# Editing a nanobody against an antibiotic biosynthesis monooxygenase

The target was an antibiotic biosynthesis monooxygenase from Actinomycetes.

Target sequence: MVPLIAIVELHIDVTKADDAKTAIREMLSETRSFDGCERVDVLVDQDDPGHLRLYEVWETKEHNAAYSQWRRGPGRSTSLGPLLTTTPASAKFAVDDSI

Starting nanobody, numbered sequentially along the chain: EVQLQASGGGLVQAGGSLRLSCAASGRTADLLMTAWFRQAPGKEREFVTAIKWIRGATSYTDSVKGRFTISRDNAKNTVYLEMNSLKPEDTAVYYCATVLLGGDGRPKDENSYDYWGQGTQVTVSS

Here is the predicted structure of the unmutated complex.
């Protein structure tokens, strides 16, 4: 099985940073508990403290797809959006071991 | 800090059953995943099964599927391993291990787990 890497871009309102980090922590406790979620790192842009990036490792793309579908419905977060300055964006990748 | 107490091992005839328990104490509000590993004499420690606490997702190594069942009791912070149709090759010390929220969620990688119990001996005679 080929692991799937998901990169999620988050831009938090730095004037609400404590609330934003709390909301992200709560959201990620759900994410990490999903079948096939193997790792989630929260990365902070060293030139912009309001720019966070989630580095997610999923066992398969199907596991991530099931999680993503849940987030669009019953798992939708209502607490994080007001704390962000932009809409989150995500992109999906596979590892290319030939390089 | 989490402390794990594994229990329930013993001597059983082939085809028999045992139930192991792994009780967690300490910082139990943040449990992500608890697993059983086993180590037979002269062998490397190997993954048996794991369960994630919040959503109940489970993983099993192929050799135990259909014979072993992992479950959890949130009120007691305890994980159980029901072992049925036991074979002599199931003989091992069984260890439970856990990782907290924010940790690595790879069930089969023993480096994912930060806290380990002392183990309980299971011996299956033919």
């Amino acid at each position: 099985m080929v692991p799937l890497i998901a990169i999620v871009e988050l831009h938090i309102d730095v004037t609400k940073a404590d609330d934003a980090k709390t909301a992200i922590r709560e959201m990620l406790s759900e994410t990490r508990s999903f079948d096939g979620c193997e790792r989630v790192d929260v990365l902070v842009d060293q030139d912009d403290p309001g720019h966070l990036r989630l580095y997610e490792v999923w066992e398969t793309k199907e596991h991530n797809a099931a999680y993503s579908q849940w987030r669009r419905g019953p798992g939708r977060s209502t607490s994080l959006g007001p704390l962000l300055t932009t809409t989150p964006a995500s992109a999906k990748f596979a590892v290319d071991d030939s390089i | 800090e989490v402390q794990l107490q594994a229990s329930g091992g013993g001597l059983v005839q082939a085809g028999g059953s045992l139930r192991l328990s792994c009780a967690a104490s300490g910082r139990t509000a943040d449990l992500l995943m608890t697993a059983w590993f086993r180590q037979a004499p002269g062998k490397e420690r190997e993954f048996v099964t794991a369960i994630k606490w919040i959503r109940g997702a489970t993983s099993y190594t192929d050799s135990v599927k259909g014979r072993f069942t992992i479950s959890r009791d949130n009120a007691k912070n305890t994980v159980y391993l029901e072992m049925n149709s036991l074979k002599p090759e199931d003989t091992a010390v069984y260890y439970c291990a856990t990782v907290l929220l924010g940790g690595d969620g790879r069930p089969k990688d023993e480096n994912s787990y930060d806290y380990w119990g002392q183990g309980t001996q299971v011996t299956v005679s033919s």

Structures and outcomes were computed rather than measured, with each edit's effect inferred from how a model rated the predicted interface.

## Trial 1: G105→V

The edit G105→V, in the binder's CDR3, was predicted to impair binding. Glycine had formed a backbone-to-backbone hydrogen bond with target E38, whereas the valine variant could not be placed reliably on the target. A branched side chain may have hindered that close backbone approach. The starting sequence remained the working design.

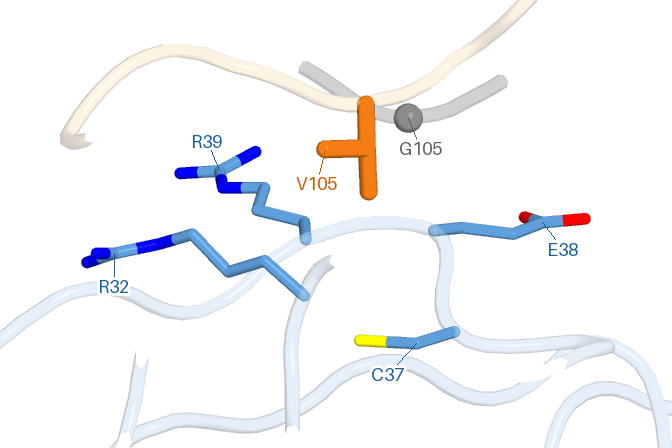
Binder edit G105→V, with the old side chain in gray, the new one in orange, and target residues R32, C37, E38 and R39 in blue. Here and below, any dashes link polar atoms that lie close in one sampled model; some don't hold up in repeat predictions, and the text doesn't count them.

## Trial 2: K52→Y

With K52→Y in CDR2, predicted binding was weaker. Lysine had hydrogen-bonded to the target backbone at R32, F34 and C37 while resting against S33. With tyrosine, the binding arrangement became uncertain. A lysine ammonium group can donate to several carbonyls at once, a role that tyrosine probably could not fill.

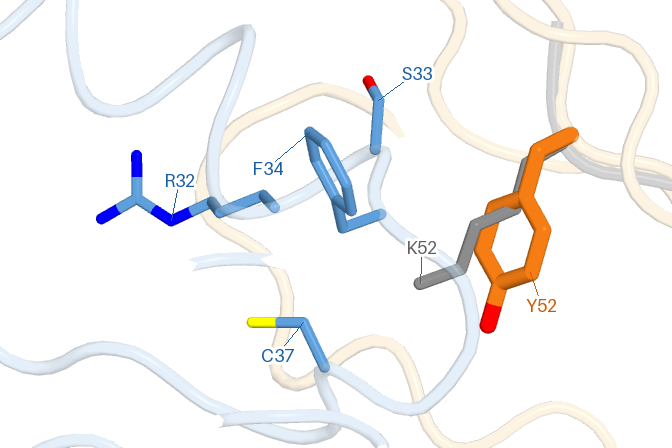
K52→Y laid onto the earlier design's pose, beside target R32, S33, F34 and C37.

## Trial 3: A57→P

A57→P, also in CDR2, was predicted to be harmful. Alanine had sat against target D35, and no dependable complex emerged with proline. Proline restricts the backbone and lacks an amide hydrogen, so it may have distorted this stretch of the binder. Alanine stayed.

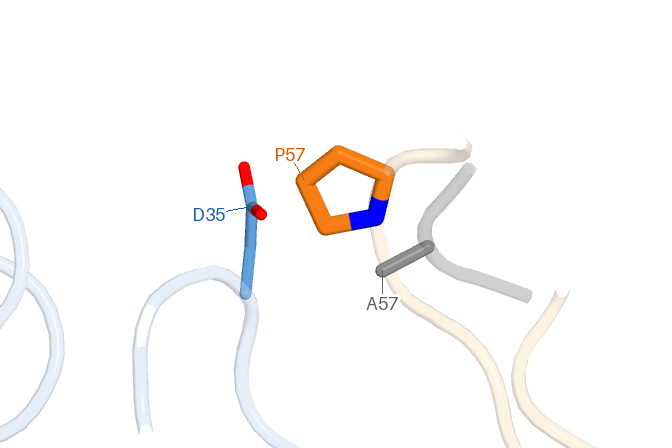
A57→P superimposed on the earlier design's pose, next to target D35.

## Trial 4: R55→F

The CDR2 variant R55→F was expected to be a stronger binder. Arginine had lain against target S33 and F34, and phenylalanine kept those contacts while also reaching E30 and W70. Binder L32 gained contact with target S33 as well. An uncharged aromatic ring plausibly suited the surface formed by F34 and W70 better than a charged chain. This variant became the working design.

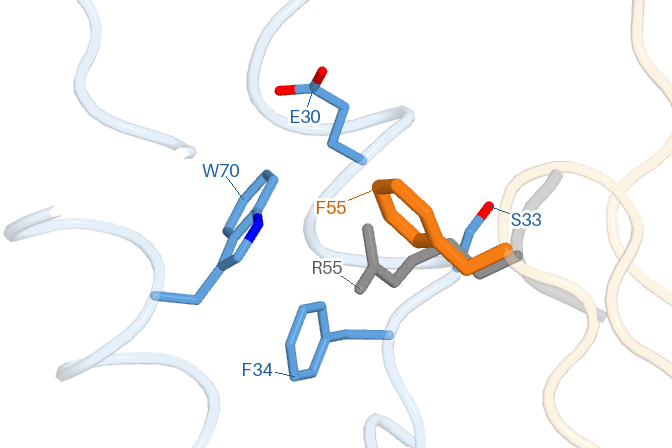
R55→F among target residues E30, S33, F34 and W70.

## Trial 5: D104→S

In CDR3, D104→S was predicted to improve binding. Aspartate had formed a salt bridge with target R39 in the starting complex, but in the working design it only grazed E38 and R39. Serine just brushed E38. These faint contacts explained little, though removing a negative charge near E38 may have helped. The edit was carried forward alongside F55.

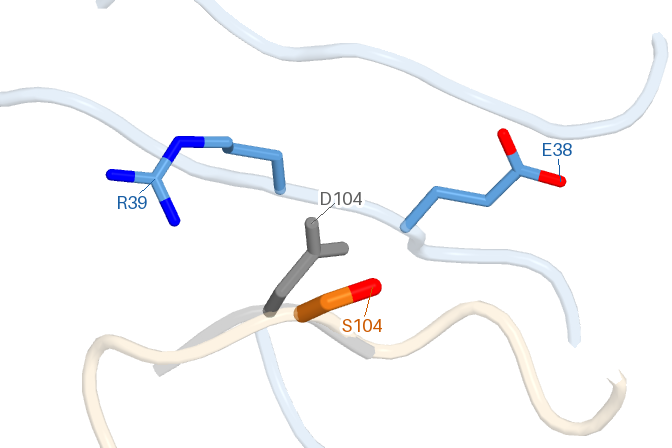
D104→S near target E38 and R39.

## Trial 6: G105→S

Predicted binding was weaker after G105→S in CDR3. Serine preserved glycine's backbone hydrogen bond with target E38 and added hydrogen bonds to the backbone of R32, C37 and E38, so the contacts did not account for the outcome. Together with the valine result, this suggested that the position needed glycine's small size or backbone freedom.

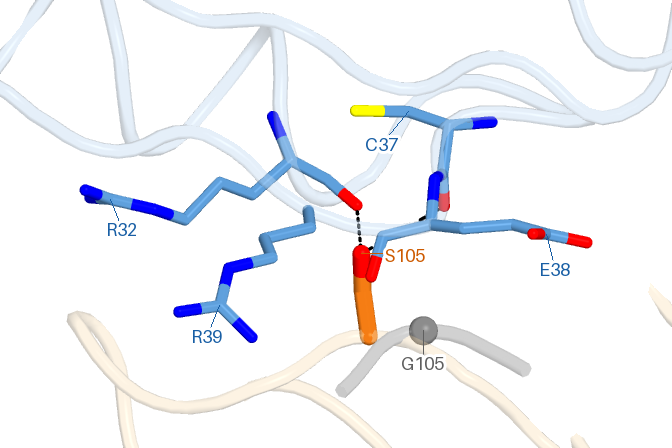
G105→S with target R32, C37, E38 and R39.

## Trial 7: F55→K

F55→K in CDR2 was predicted to impair binding severely. Like phenylalanine, lysine touched target S33, F34 and W70, but it lost E30 despite their opposite charges. A thin, flexible, charged chain was probably a poor substitute for a broad ring, in keeping with the earlier preference for phenylalanine over arginine.

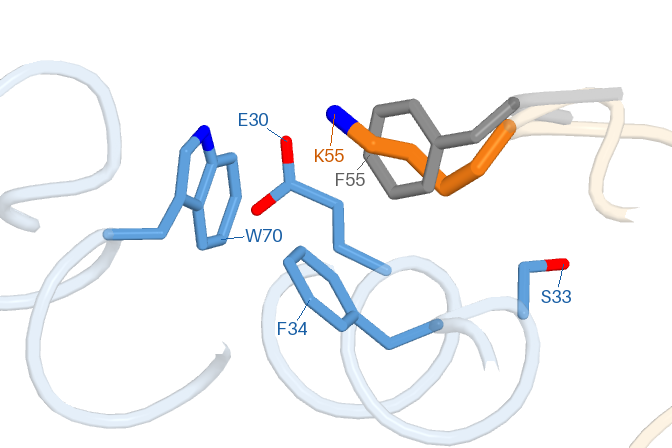
F55→K beside target E30, S33, F34 and W70.

## Trial 8: G103→Y

The CDR3 edit G103→Y gave what was expected to be a weaker binder. Glycine had made marginal contact with target E38, and tyrosine only skimmed R32, although binder S104 now rested on target R39. The ring found no substantial surface to cover and may have altered the loop's preferred shape. The edit was dropped.

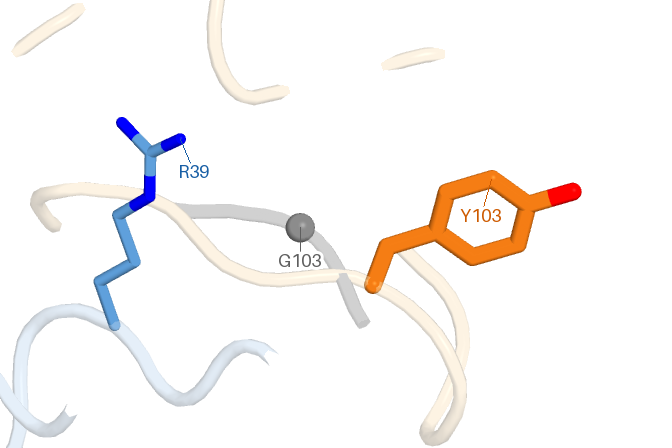
G103→Y shown with target R39.

## Trial 9: L32→Y

Predicted binding was much weaker with L32→Y in CDR1. The binder's leucine had nestled against target R32 and S33, while the tyrosine variant had no trustworthy placement. The larger, more rigid side chain may not have fitted there, and leucine was retained.

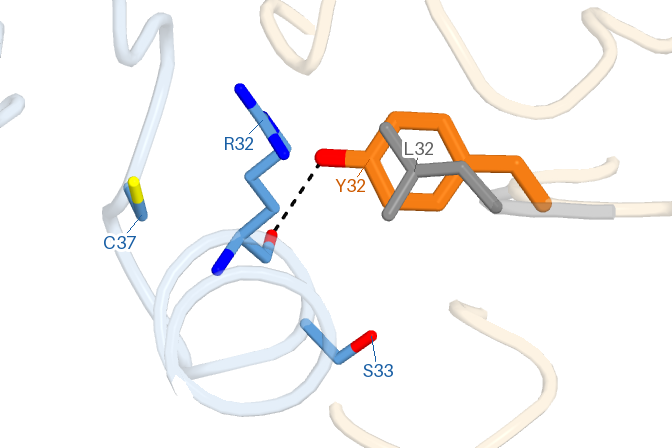
Binder L32→Y near target R32, S33 and C37.

## Trial 10: R106→K

R106→K in CDR3 was predicted to be harmless, with no clear gain. Arginine had both leaned on target E38 and formed a salt bridge with it. Lysine kept only the packing, which suggested that the bridge was dispensable. The working design kept arginine.

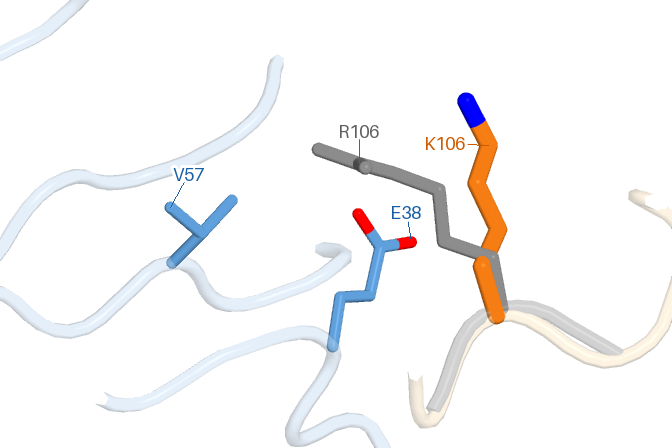
R106→K with target E38 and V57.

## Trial 11: L101→D

L101→D in CDR3 was predicted to be helpful. Leucine had simply rested against target S29. Aspartate kept that contact, hydrogen-bonded to S29 and formed a salt bridge with target R32. Elsewhere, binder I54 gained a backbone hydrogen bond to target S33. A carboxylate probably matched this polar helix face, with its hydroxyl and positive charge, better than a hydrocarbon did. D101 joined F55 and S104 in the working design.

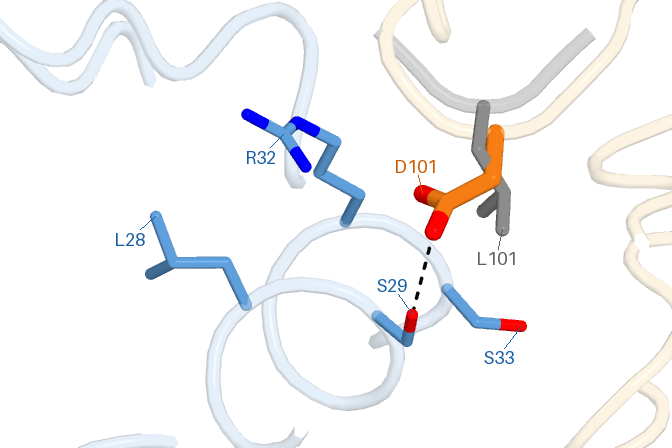
L101→D alongside target L28, S29, R32 and S33.

## Trial 12: F55→V

With F55→V in CDR2, the nanobody was expected to be a far weaker binder. Valine still touched target S33 and F34 and made a backbone hydrogen bond to S33, but it no longer reached E30 or W70. Binder I54 also lost its packing against target S33. Hydrophobicity alone seemed insufficient without the ring's size and reach.

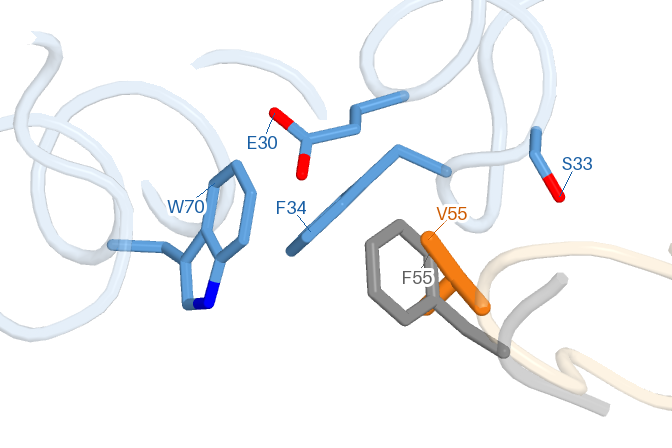
F55→V with target E30, S33, F34 and W70.

## Trial 13: G102→D

G102→D in CDR3 was predicted to be harmful. Glycine had lightly touched target R32, whereas aspartate made no consistent contact with the target, and neighboring binder D101 lost its salt bridge to R32. Replacing glycine may have shifted the loop and disturbed an existing interaction without supplying a new one.

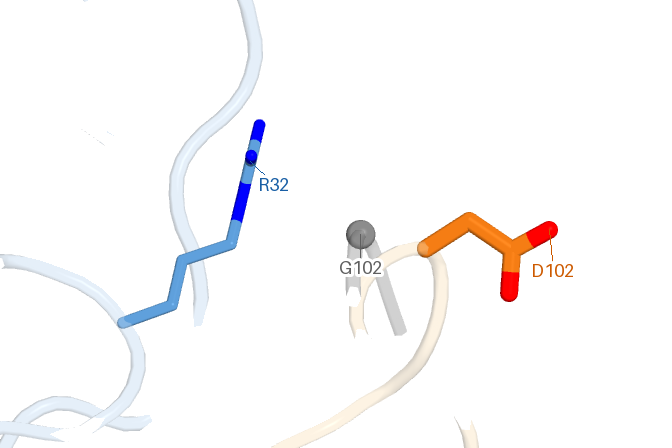
G102→D shown with target R32.

## Trial 14: F55→D

Predicted binding was far weaker after F55→D in CDR2. Phenylalanine had covered target E30, S33, F34 and W70, and with aspartate the complex could not be modelled with confidence. A short, charged side chain was presumably ill suited to the aromatic surface and may also have been repelled by E30.

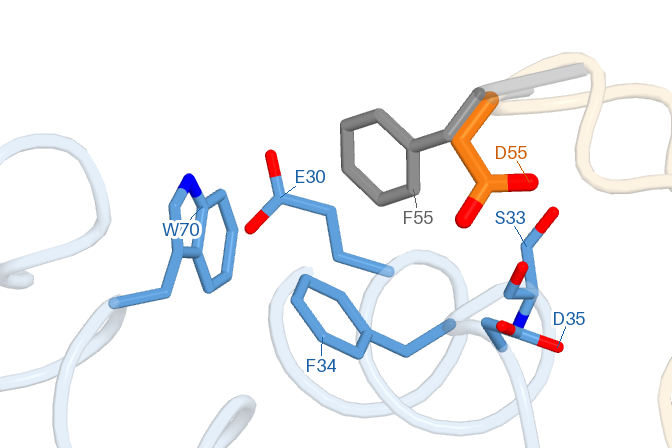
F55→D laid onto the earlier design's pose, with target E30, S33, F34, D35 and W70.

## Trial 15: R106→K

R106→K, now made in the working design containing D101, left predicted binding about the same. Lysine again stayed against target E38 without arginine's salt bridge. Either long, positively charged side chain appeared acceptable beside this acidic residue, and the edit was not carried forward.

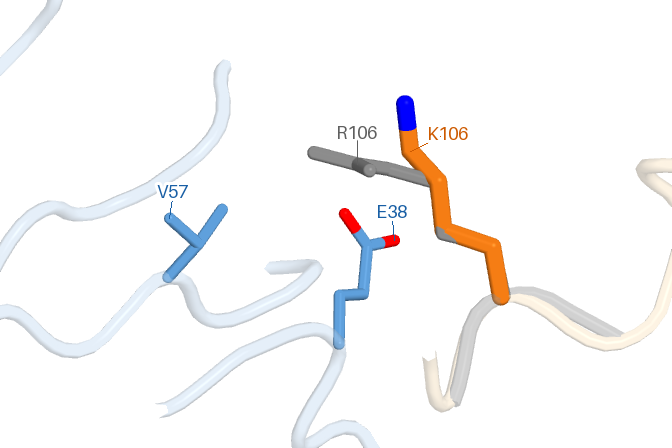
R106→K next to target E38 and V57.

## Trial 16: G102→S

The CDR3 edit G102→S was predicted to impair binding. Glycine's glancing contact with target R32 disappeared, and serine found no stable partner on the target. Because neutral serine and charged aspartate both fared worse, the common cause may have been the loss of glycine's flexibility.

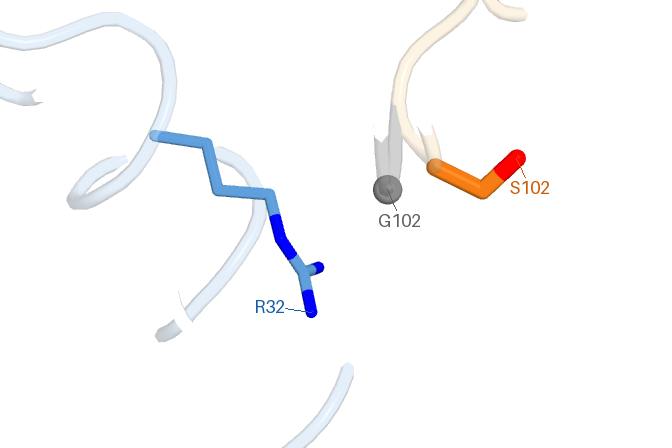
G102→S shown with target R32.

## Trial 17: R106→P

R106→P in CDR3 was predicted to be very harmful. Proline still touched target E38 but lacked arginine's salt bridge. Lysine had lost that bridge at no evident cost, so the contacts alone did not explain the drop. Proline may have strained the backbone beside binder G105, and losing the positive charge may have contributed.

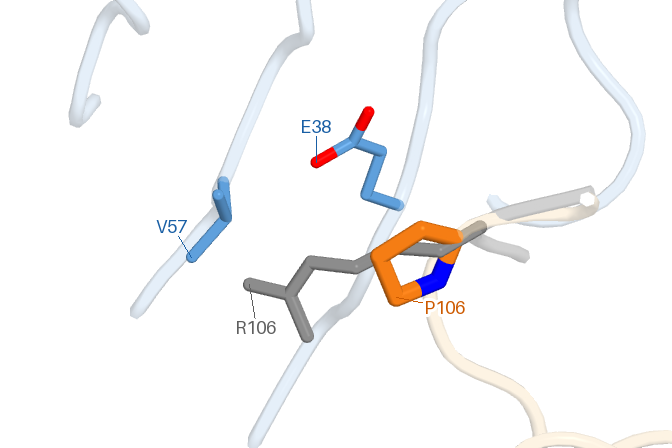
R106→P beside target E38 and V57.

## The final design

The best design combined R55→F, L101→D and D104→S. Its predicted binding was far stronger than that of the starting nanobody, and its interface was modelled with confidence.

Final sequence: EVQLQASGGGLVQAGGSLRLSCAASGRTADLLMTAWFRQAPGKEREFVTAIKWIFGATSYTDSVKGRFTISRDNAKNTVYLEMNSLKPEDTAVYYCATVLDGGSGRPKDENSYDYWGQGTQVTVSS

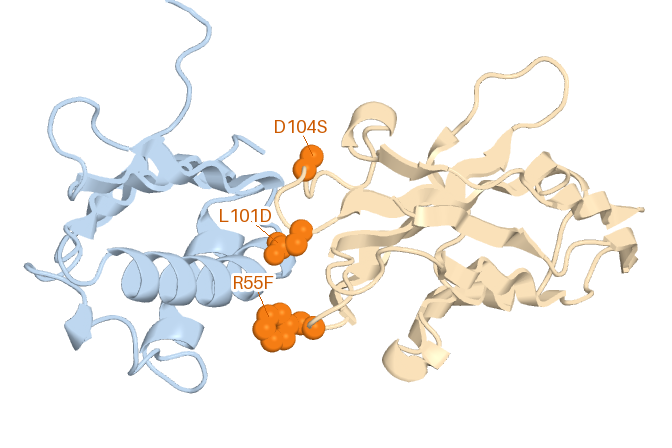
The whole final complex, with the target in pale blue, the binder in pale orange and the side chains that differ from the start as orange spheres.

## What this target wants from a binder

In CDR2, the predictions favored an aromatic ring at binder position 55, where phenylalanine spanned target E30, S33, F34 and W70. Charged or smaller residues fared worse. They also favored lysine at 52, hydrogen-bonding to the target backbone at R32, F34 and C37. Binder I54 and A57 supplied neighboring contacts, as did L32 in CDR1.

In CDR3, the predictions favored aspartate at 101 to engage target S29 and R32, and serine over aspartate at 104. Target E38 was best met by the backbone of glycine at 105 and by arginine or lysine at 106.

The edits to avoid, on these predictions, were tyrosine at binder positions 32 or 52, proline at 57 or 106, and the tested replacements of the glycines at 102, 103 and 105, even when a new side chain added hydrogen bonds.